User: A tyrosine on one of the target's helices lies at the heart of this site. The target is a DUF6932 family protein from Mycobacteriales, and the binder is a 70-residue minibinder.

Target: MTLPAWDTTGLLPVGRHSTTLDGLYDRFVQDAPHREHRERLFSAFLLHSKLIASYLPNGGTLWIDGGFTMRKDAPPHDVDVAVLPNDWADVDDWTDQQYIDILGLITLQNVIIEHPWPAMVERVQPVGALLDAFLVPADDEDEWHETWSTVKVDGIVIDGQIKGYAEVTL

Starting binder: MSERERLIQVLEYLISEVKSQKKATNQAKLYFHIHARASRVYVAEFPDDKEIQRLAKELYELVDEFEARP

Here is the predicted structure of the unmutated complex.
Amino acid sequence: MTLPAWDTTGLLPVGRHSTTLDGLYDRFVQDAPHREHRERLFSAFLLHSKLIASYLPNGGTLWIDGGFTMRKDAPPHDVDVAVLPNDWADVDDWTDQQYIDILGLITLQNVIIEHPWPAMVERVQPVGALLDAFLVPADDEDEWHETWSTVKVDGIVIDGQIKGYAEVTL
Amino acid sequence: MSERERLIQVLEYLISEVKSQKKATNQAKLYFHIHARASRVYVAEFPDDKEIQRLAKELYELVDEFEARP
């Protein structure tokens, strides 16, 4: 499966575009500017996806968005990933230790780090800050589809413009 | 700060945050569910600590009530 070409503004065409890991690599790494940097992002994404998959015995879907999915001059900072479990019973059945461990795989807010020195960190992202990862509640898929379709410039939503994003199955 | 004092701070923080929620969105329910479940590992290290057990009970009851909101 290959992804469609970027439009003239560097965005995926409107829609949720199902692809494979090879399709993601070919479009967003091999054919993209800043290839060496994007290679590191993709490696982090692969590791993260394998770790997430180990928590979802009934599988799941990843929706991939953000600057990584765009053709632009500035290098993307991270890969934006929304995780959609196929069956939320998997999450319900996690052990307490798995609930601890999942905190290392999702983006956290307002984290207090006490060692070696006390500090509050407003945001902690998994895999050395190369991923921005979210777990999507069962009833929120339409909201996340809308959010991932939204065009933002400098953090500001651009009314009347929508774009695509990518999807892979775990 | 000791592990005990740190856990008390975390439990008090989560209690305060769940009480402050104006709307029980599905994202908020998931957030508190995950953190409450994760906290159980640390609470289990202090089974005879009256203050920690009291705070844990309060937190888990608040999270259960929060998750039950429409």

How do they meet?

Advisor: Every structure and binding outcome here is predicted, not measured. The binder's second helix covers that tyrosine, the target's Y99, and runs between the target's acidic D140 and D96.

User: Is the binder's I34→M mutant predicted to bind the target worse?

Advisor: No, better, and it becomes the best design so far. On helix 2, isoleucine touches only the target's Y99. The longer, flexible methionine also reaches I102, L103, I106 and L135, apparently filling a hydrophobic pocket.

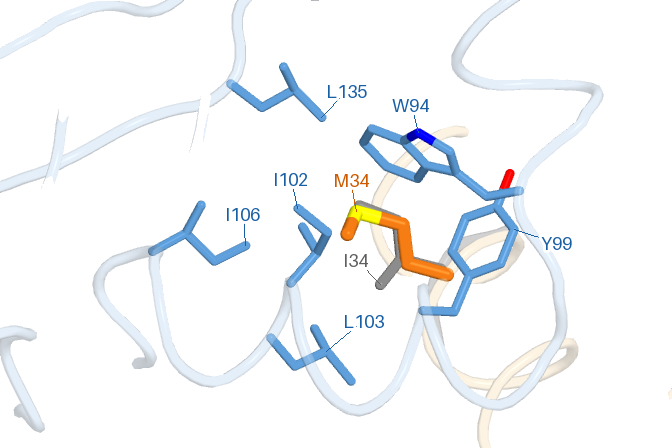
I34→M, with the old side chain gray, the new one orange, and target residues including Y99, L103 and L135 blue. In every panel, a dashed line is a polar contact in that particular model; the text counts only contacts that most of the models share.

User: Would M34→A tighten or loosen the modelled grip?

Advisor: Loosen it greatly, so methionine stays. No reliable bound arrangement emerges, probably because alanine's methyl group cannot span the target pocket between Y99 and L135.

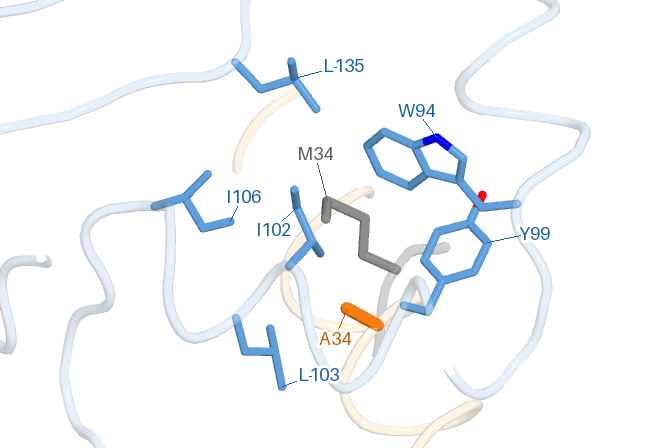
M34→A beside target Y99, I102, L103 and L135.

User: Evaluate N26→Q: is the predicted binder better, worse or equivalent?

Advisor: Far worse, and it is dropped. N26, on helix 2, rests against the target's P137 and D140 and hydrogen-bonds to D140. The mutant cannot be placed confidently. Glutamine keeps the amide, but its extra length may spoil the fit.

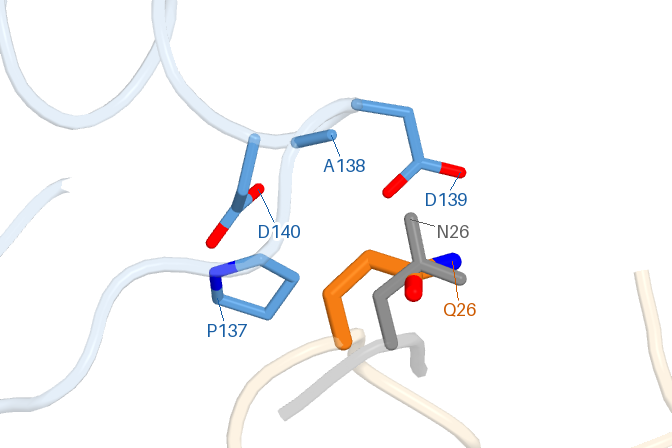
N26→Q beside target P137 through D140.

User: What is the expected effect of K19→R on binding?

Advisor: It is expected to enhance binding, and it is carried forward. Neither lysine nor arginine at this helix 1 position touches the target consistently, so the contacts do not explain the gain.

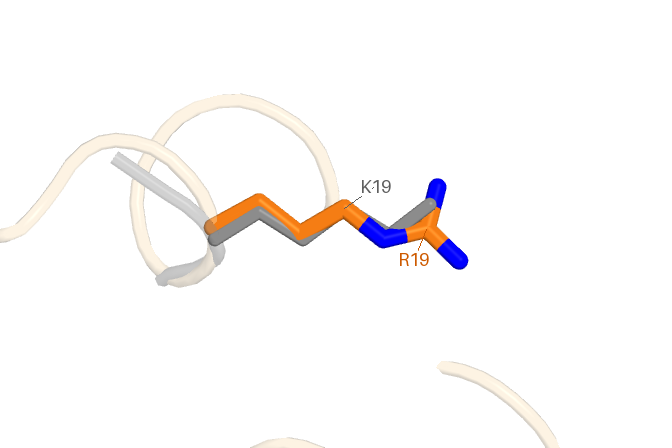
K19→R, with no target residue near enough to draw.

User: Does L30→K disrupt the predicted association?

Advisor: Yes, severely, so leucine remains. On helix 2, it nestles against the target's W88, L135 and P137. Lysine gives no dependable complex, plausibly because burying a charge among those nonpolar groups is costly.

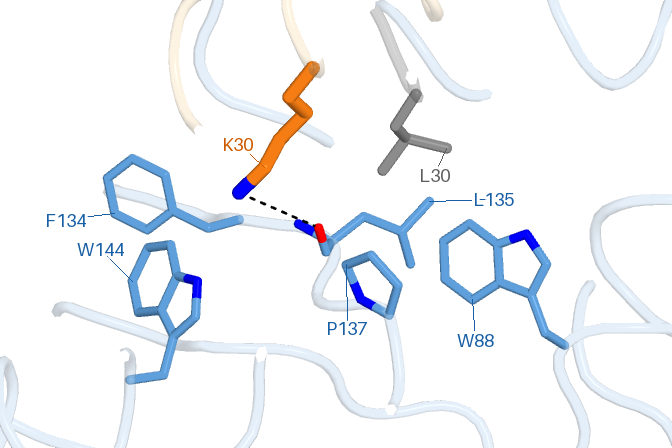
L30→K among target W88, L135 and P137.

User: In what direction, if any, would R40→Y move computed binding?

Advisor: Sharply downward, so arginine is kept. R40, on helix 2, forms a salt bridge with the target's D96. Tyrosine still touches D96 but has no positive charge, a loss that seems to outweigh a contact gained between binder M34 and target L135.

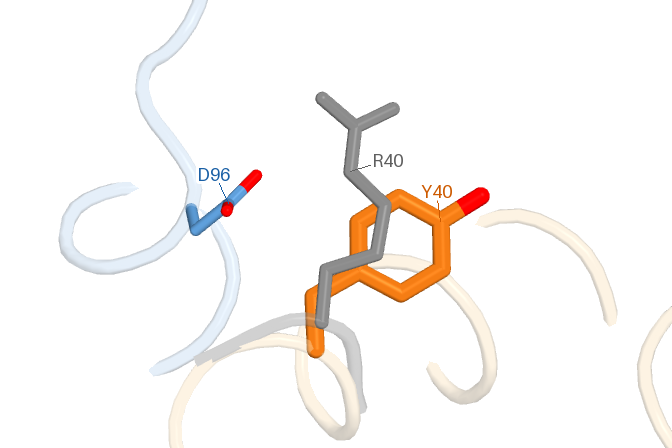
R40→Y next to target D96.

User: Is the R37→Y mutant expected to bind worse?

Advisor: Yes, much worse, and it is set aside. From helix 2, R37 hydrogen-bonds to the target's W94 backbone, forms a salt bridge with D96 and lies against Y99. The mutant has no trustworthy placement, perhaps because a neutral ring cannot combine those roles.

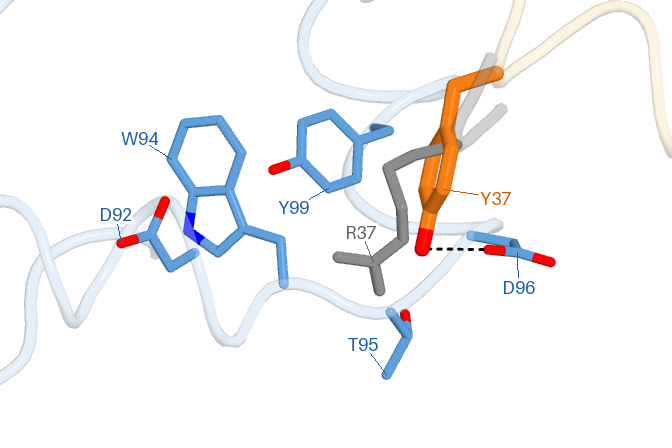
R37→Y near target W94, D96 and Y99.

User: Would R37→M tighten or loosen the predicted hold?

Advisor: Loosen it greatly, again leaving the complex uncertain, so R37 stays. Methionine can mimic arginine's nonpolar stem but not its charged, hydrogen-bonding tip, which suggests that packing on the target's Y99 is not enough.

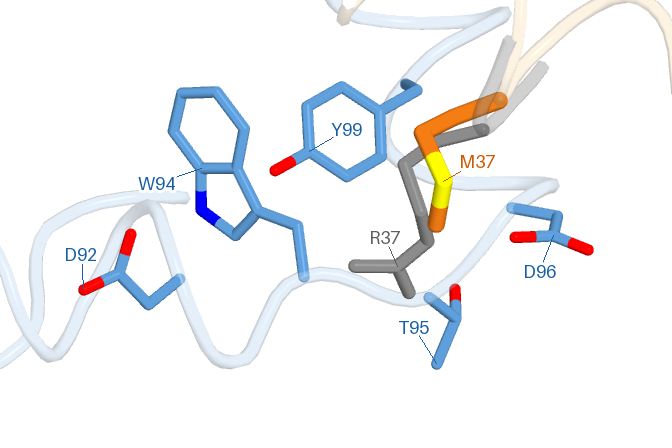
R37→M near target W94, D96 and Y99.

User: How does M34→F come out in the predictions: better, worse or equivalent?

Advisor: Far worse, so methionine is retained. Phenylalanine keeps the target's Y99, I102 and L103 and also touches V91, W94 and L135, but loses I106. Binder N26 and Q27 both lose their packing on target P137, so the rigid ring may nudge the helix out of position.

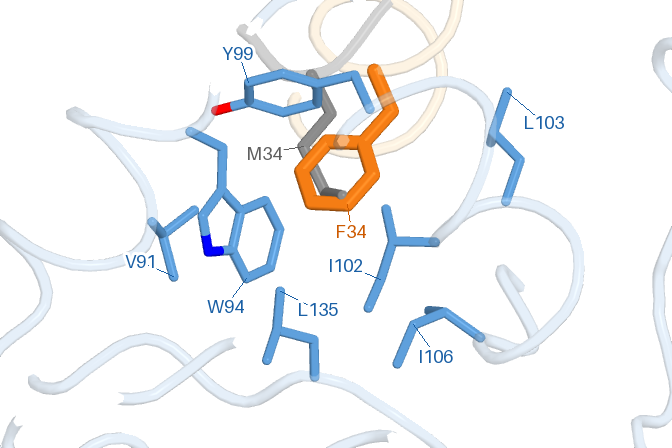
M34→F among target V91, W94, Y99 and I106.

User: What effect on binding is expected from Q27→M?

Advisor: It is expected to strengthen binding, making this the best design so far. Glutamine, on helix 2, leans on the target's P137. Methionine keeps that contact and adds W144, whose aromatic ring probably suits its sulfur-bearing chain.

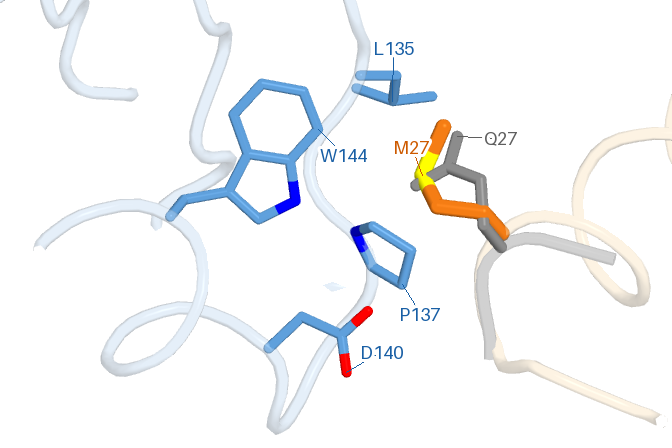
Q27→M beside target P137 and W144.

User: Does N26→K disrupt the modelled association?

Advisor: Yes, and it is not kept. Lysine still touches the target's P137 and D140, but trades the hydrogen bond to D140 for one to the D139 backbone. Asparagine's geometry seems to matter more than a positive charge near this acidic loop.

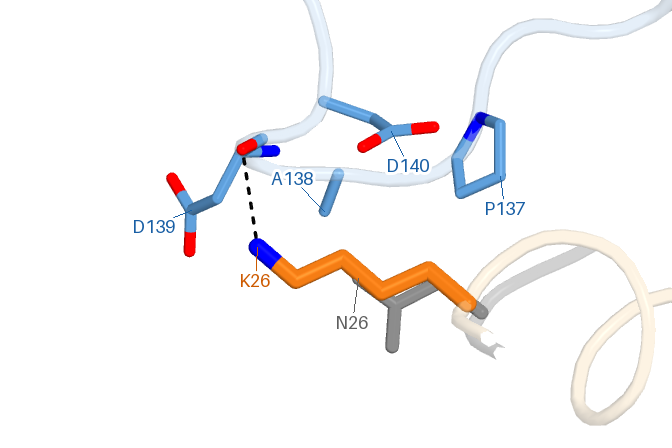
N26→K beside target P137, D139 and D140.

User: Which way, if any, would M27→L move predicted binding?

Advisor: Downward, so M27 stays. Leucine holds on to the target's P137 but misses W144, and binder H33 loses its hydrogen bond to target Y99. Both side chains are hydrophobic, so methionine's reach is the likely difference.

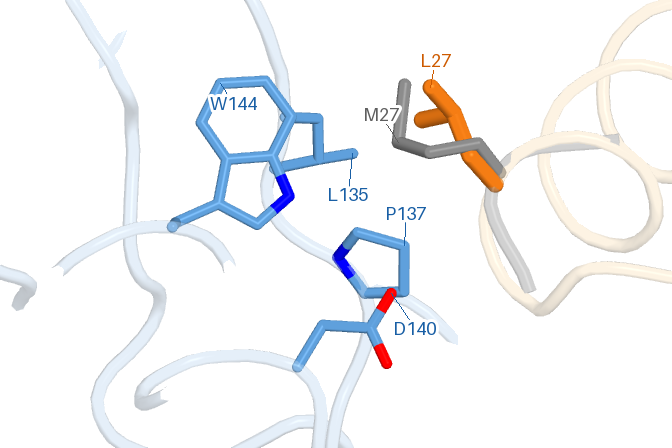
M27→L beside target P137 and W144.

User: Is the R40→K mutant predicted to bind worse?

Advisor: No, about equally, so the best design so far is unchanged. Lysine touches the target's D96 without the salt bridge. Elsewhere, target W117 gains a hydrogen bond from binder E3 and packing from binder E45 and F46. Those contacts, or the retained positive charge, may offset the loss.

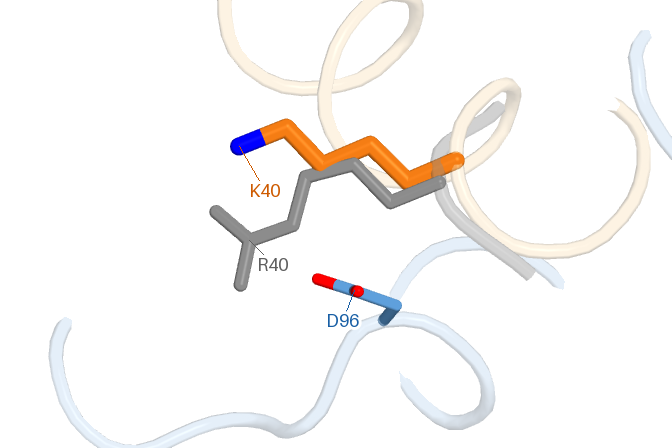
R40→K next to target D96.

User: Would Y13→F tighten or loosen the computed grip?

Advisor: Loosen it, so tyrosine remains. In the best design so far, Y13 on helix 1 touches the target's N110, I112 and M120 and hydrogen-bonds to the N110 backbone. Phenylalanine keeps only M120, suggesting that the hydroxyl anchors the ring.

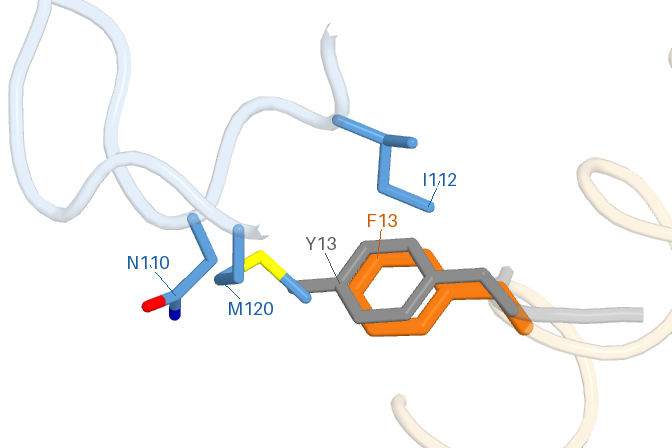
Y13→F near target N110, I112 and M120.

User: Evaluate N26→I: better, worse or equivalent as modelled?

Advisor: Far worse, and it is discarded. No convincing complex forms. Isoleucine's side chain cannot hydrogen-bond to the target's D140, and its branching may crowd that loop.

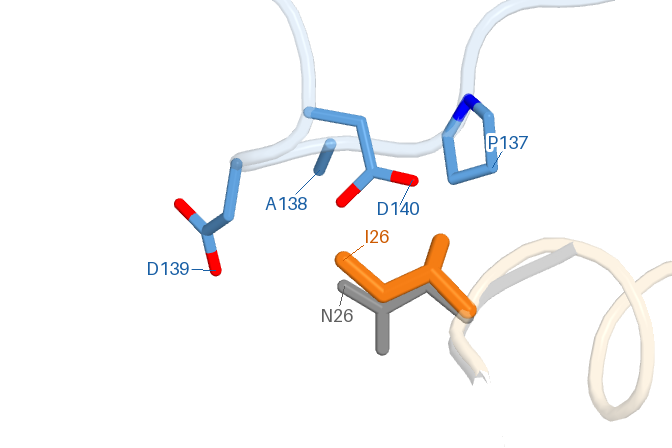
N26→I, overlaid on the earlier design's pose, beside target P137 and D140.

User: What is the expected effect of L30→K now that the binder carries M27?

Advisor: It is still expected to diminish binding greatly, so L30 stays. The binder again lacks a reliable position, and M27 apparently cannot make up for a charge facing the target's W88, L135 and P137.

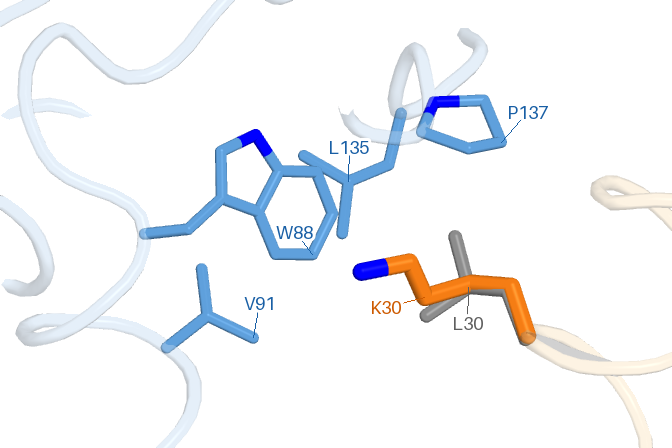
L30→K, overlaid on the earlier design's pose, among target W88, L135 and P137.

User: Does L30→W disrupt the predicted association?

Advisor: Yes, badly, and it is rejected. Tryptophan keeps the target's W88 and L135 and adds V91 and Y99, but loses P137. It is probably too bulky for the space leucine fits.

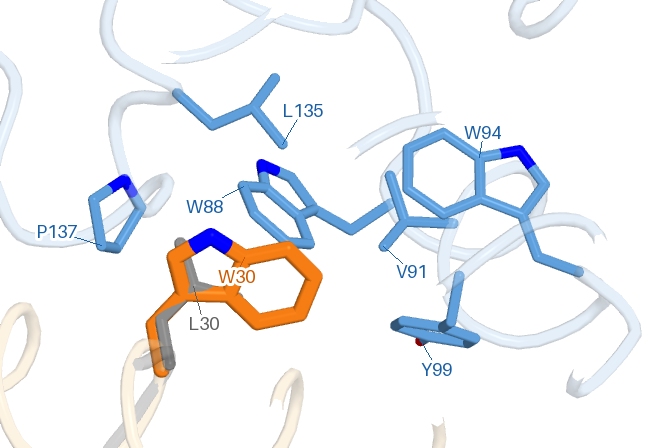
L30→W among target W88, V91, Y99, L135 and P137.

User: In what direction, if any, would N26→W move expected binding?

Advisor: Steeply downward, so asparagine stays. How this mutant would sit is unresolved. Its large ring likely cannot fit beside the target's P137 while preserving the hydrogen bond to D140.

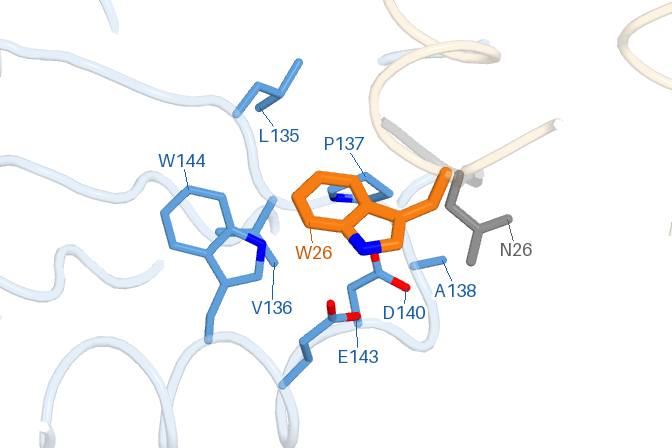
N26→W, overlaid on the earlier design's pose, near target P137, D140 and W144.

User: Is the E17→R mutant predicted to bind worse?

Advisor: No, about equally, and it is not adopted. Glutamate, on helix 1, has no lasting contact with the target, whereas arginine hydrogen-bonds to the target's N110 backbone. The cost of pinning down a flexible side chain may cancel that benefit.

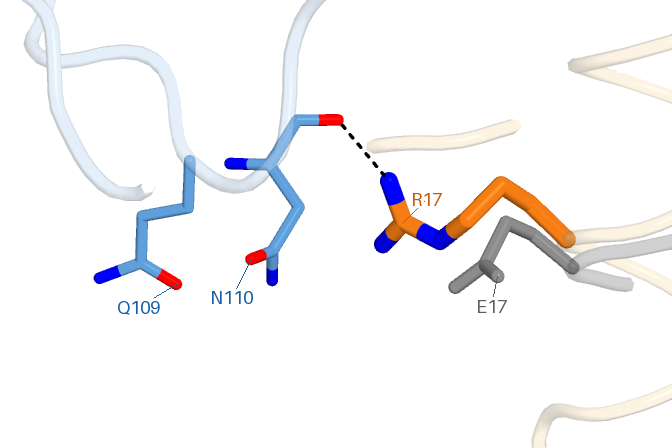
E17→R near target Q109 and N110.

User: Which design is best overall?

Advisor: The one combining I34→M, K19→R and Q27→M, which is predicted to bind far better than the start, with a confidently modelled interface.

Its sequence: MSERERLIQVLEYLISEVRSQKKATNMAKLYFHMHARASRVYVAEFPDDKEIQRLAKELYELVDEFEARP

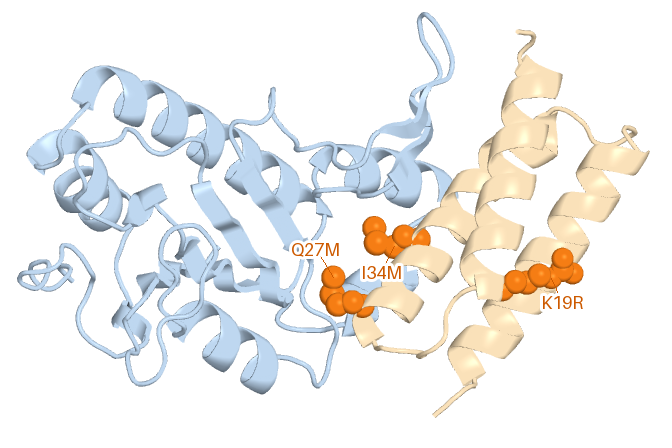
The final complex, with the target pale blue, the binder pale orange and the replaced side chains as orange spheres.

User: What does this target want from a binder?

Advisor: The predictions favor a helix with well-fitted hydrophobic side chains between polar anchors. Binder M34 fills the target pocket beside Y99, binder L30 meets the target's W88, L135 and P137, and binder M27 reaches the target's W144.

At one end, they favor asparagine at binder position 26, hydrogen-bonded to target D140. At the other, target D96 is best served by arginine at 37 and arginine or lysine at 40. On helix 1, they favor Y13 with its hydroxyl and, for unclear reasons, R19.

They argue against lysine or tryptophan at 30, alanine or phenylalanine at 34, leucine at 27, replacing N26, and removing the positive charge at 37 or 40. Extra contacts alone do not ensure stronger predicted binding, since the large rings at 30 and 34 reach new target residues yet fare far worse.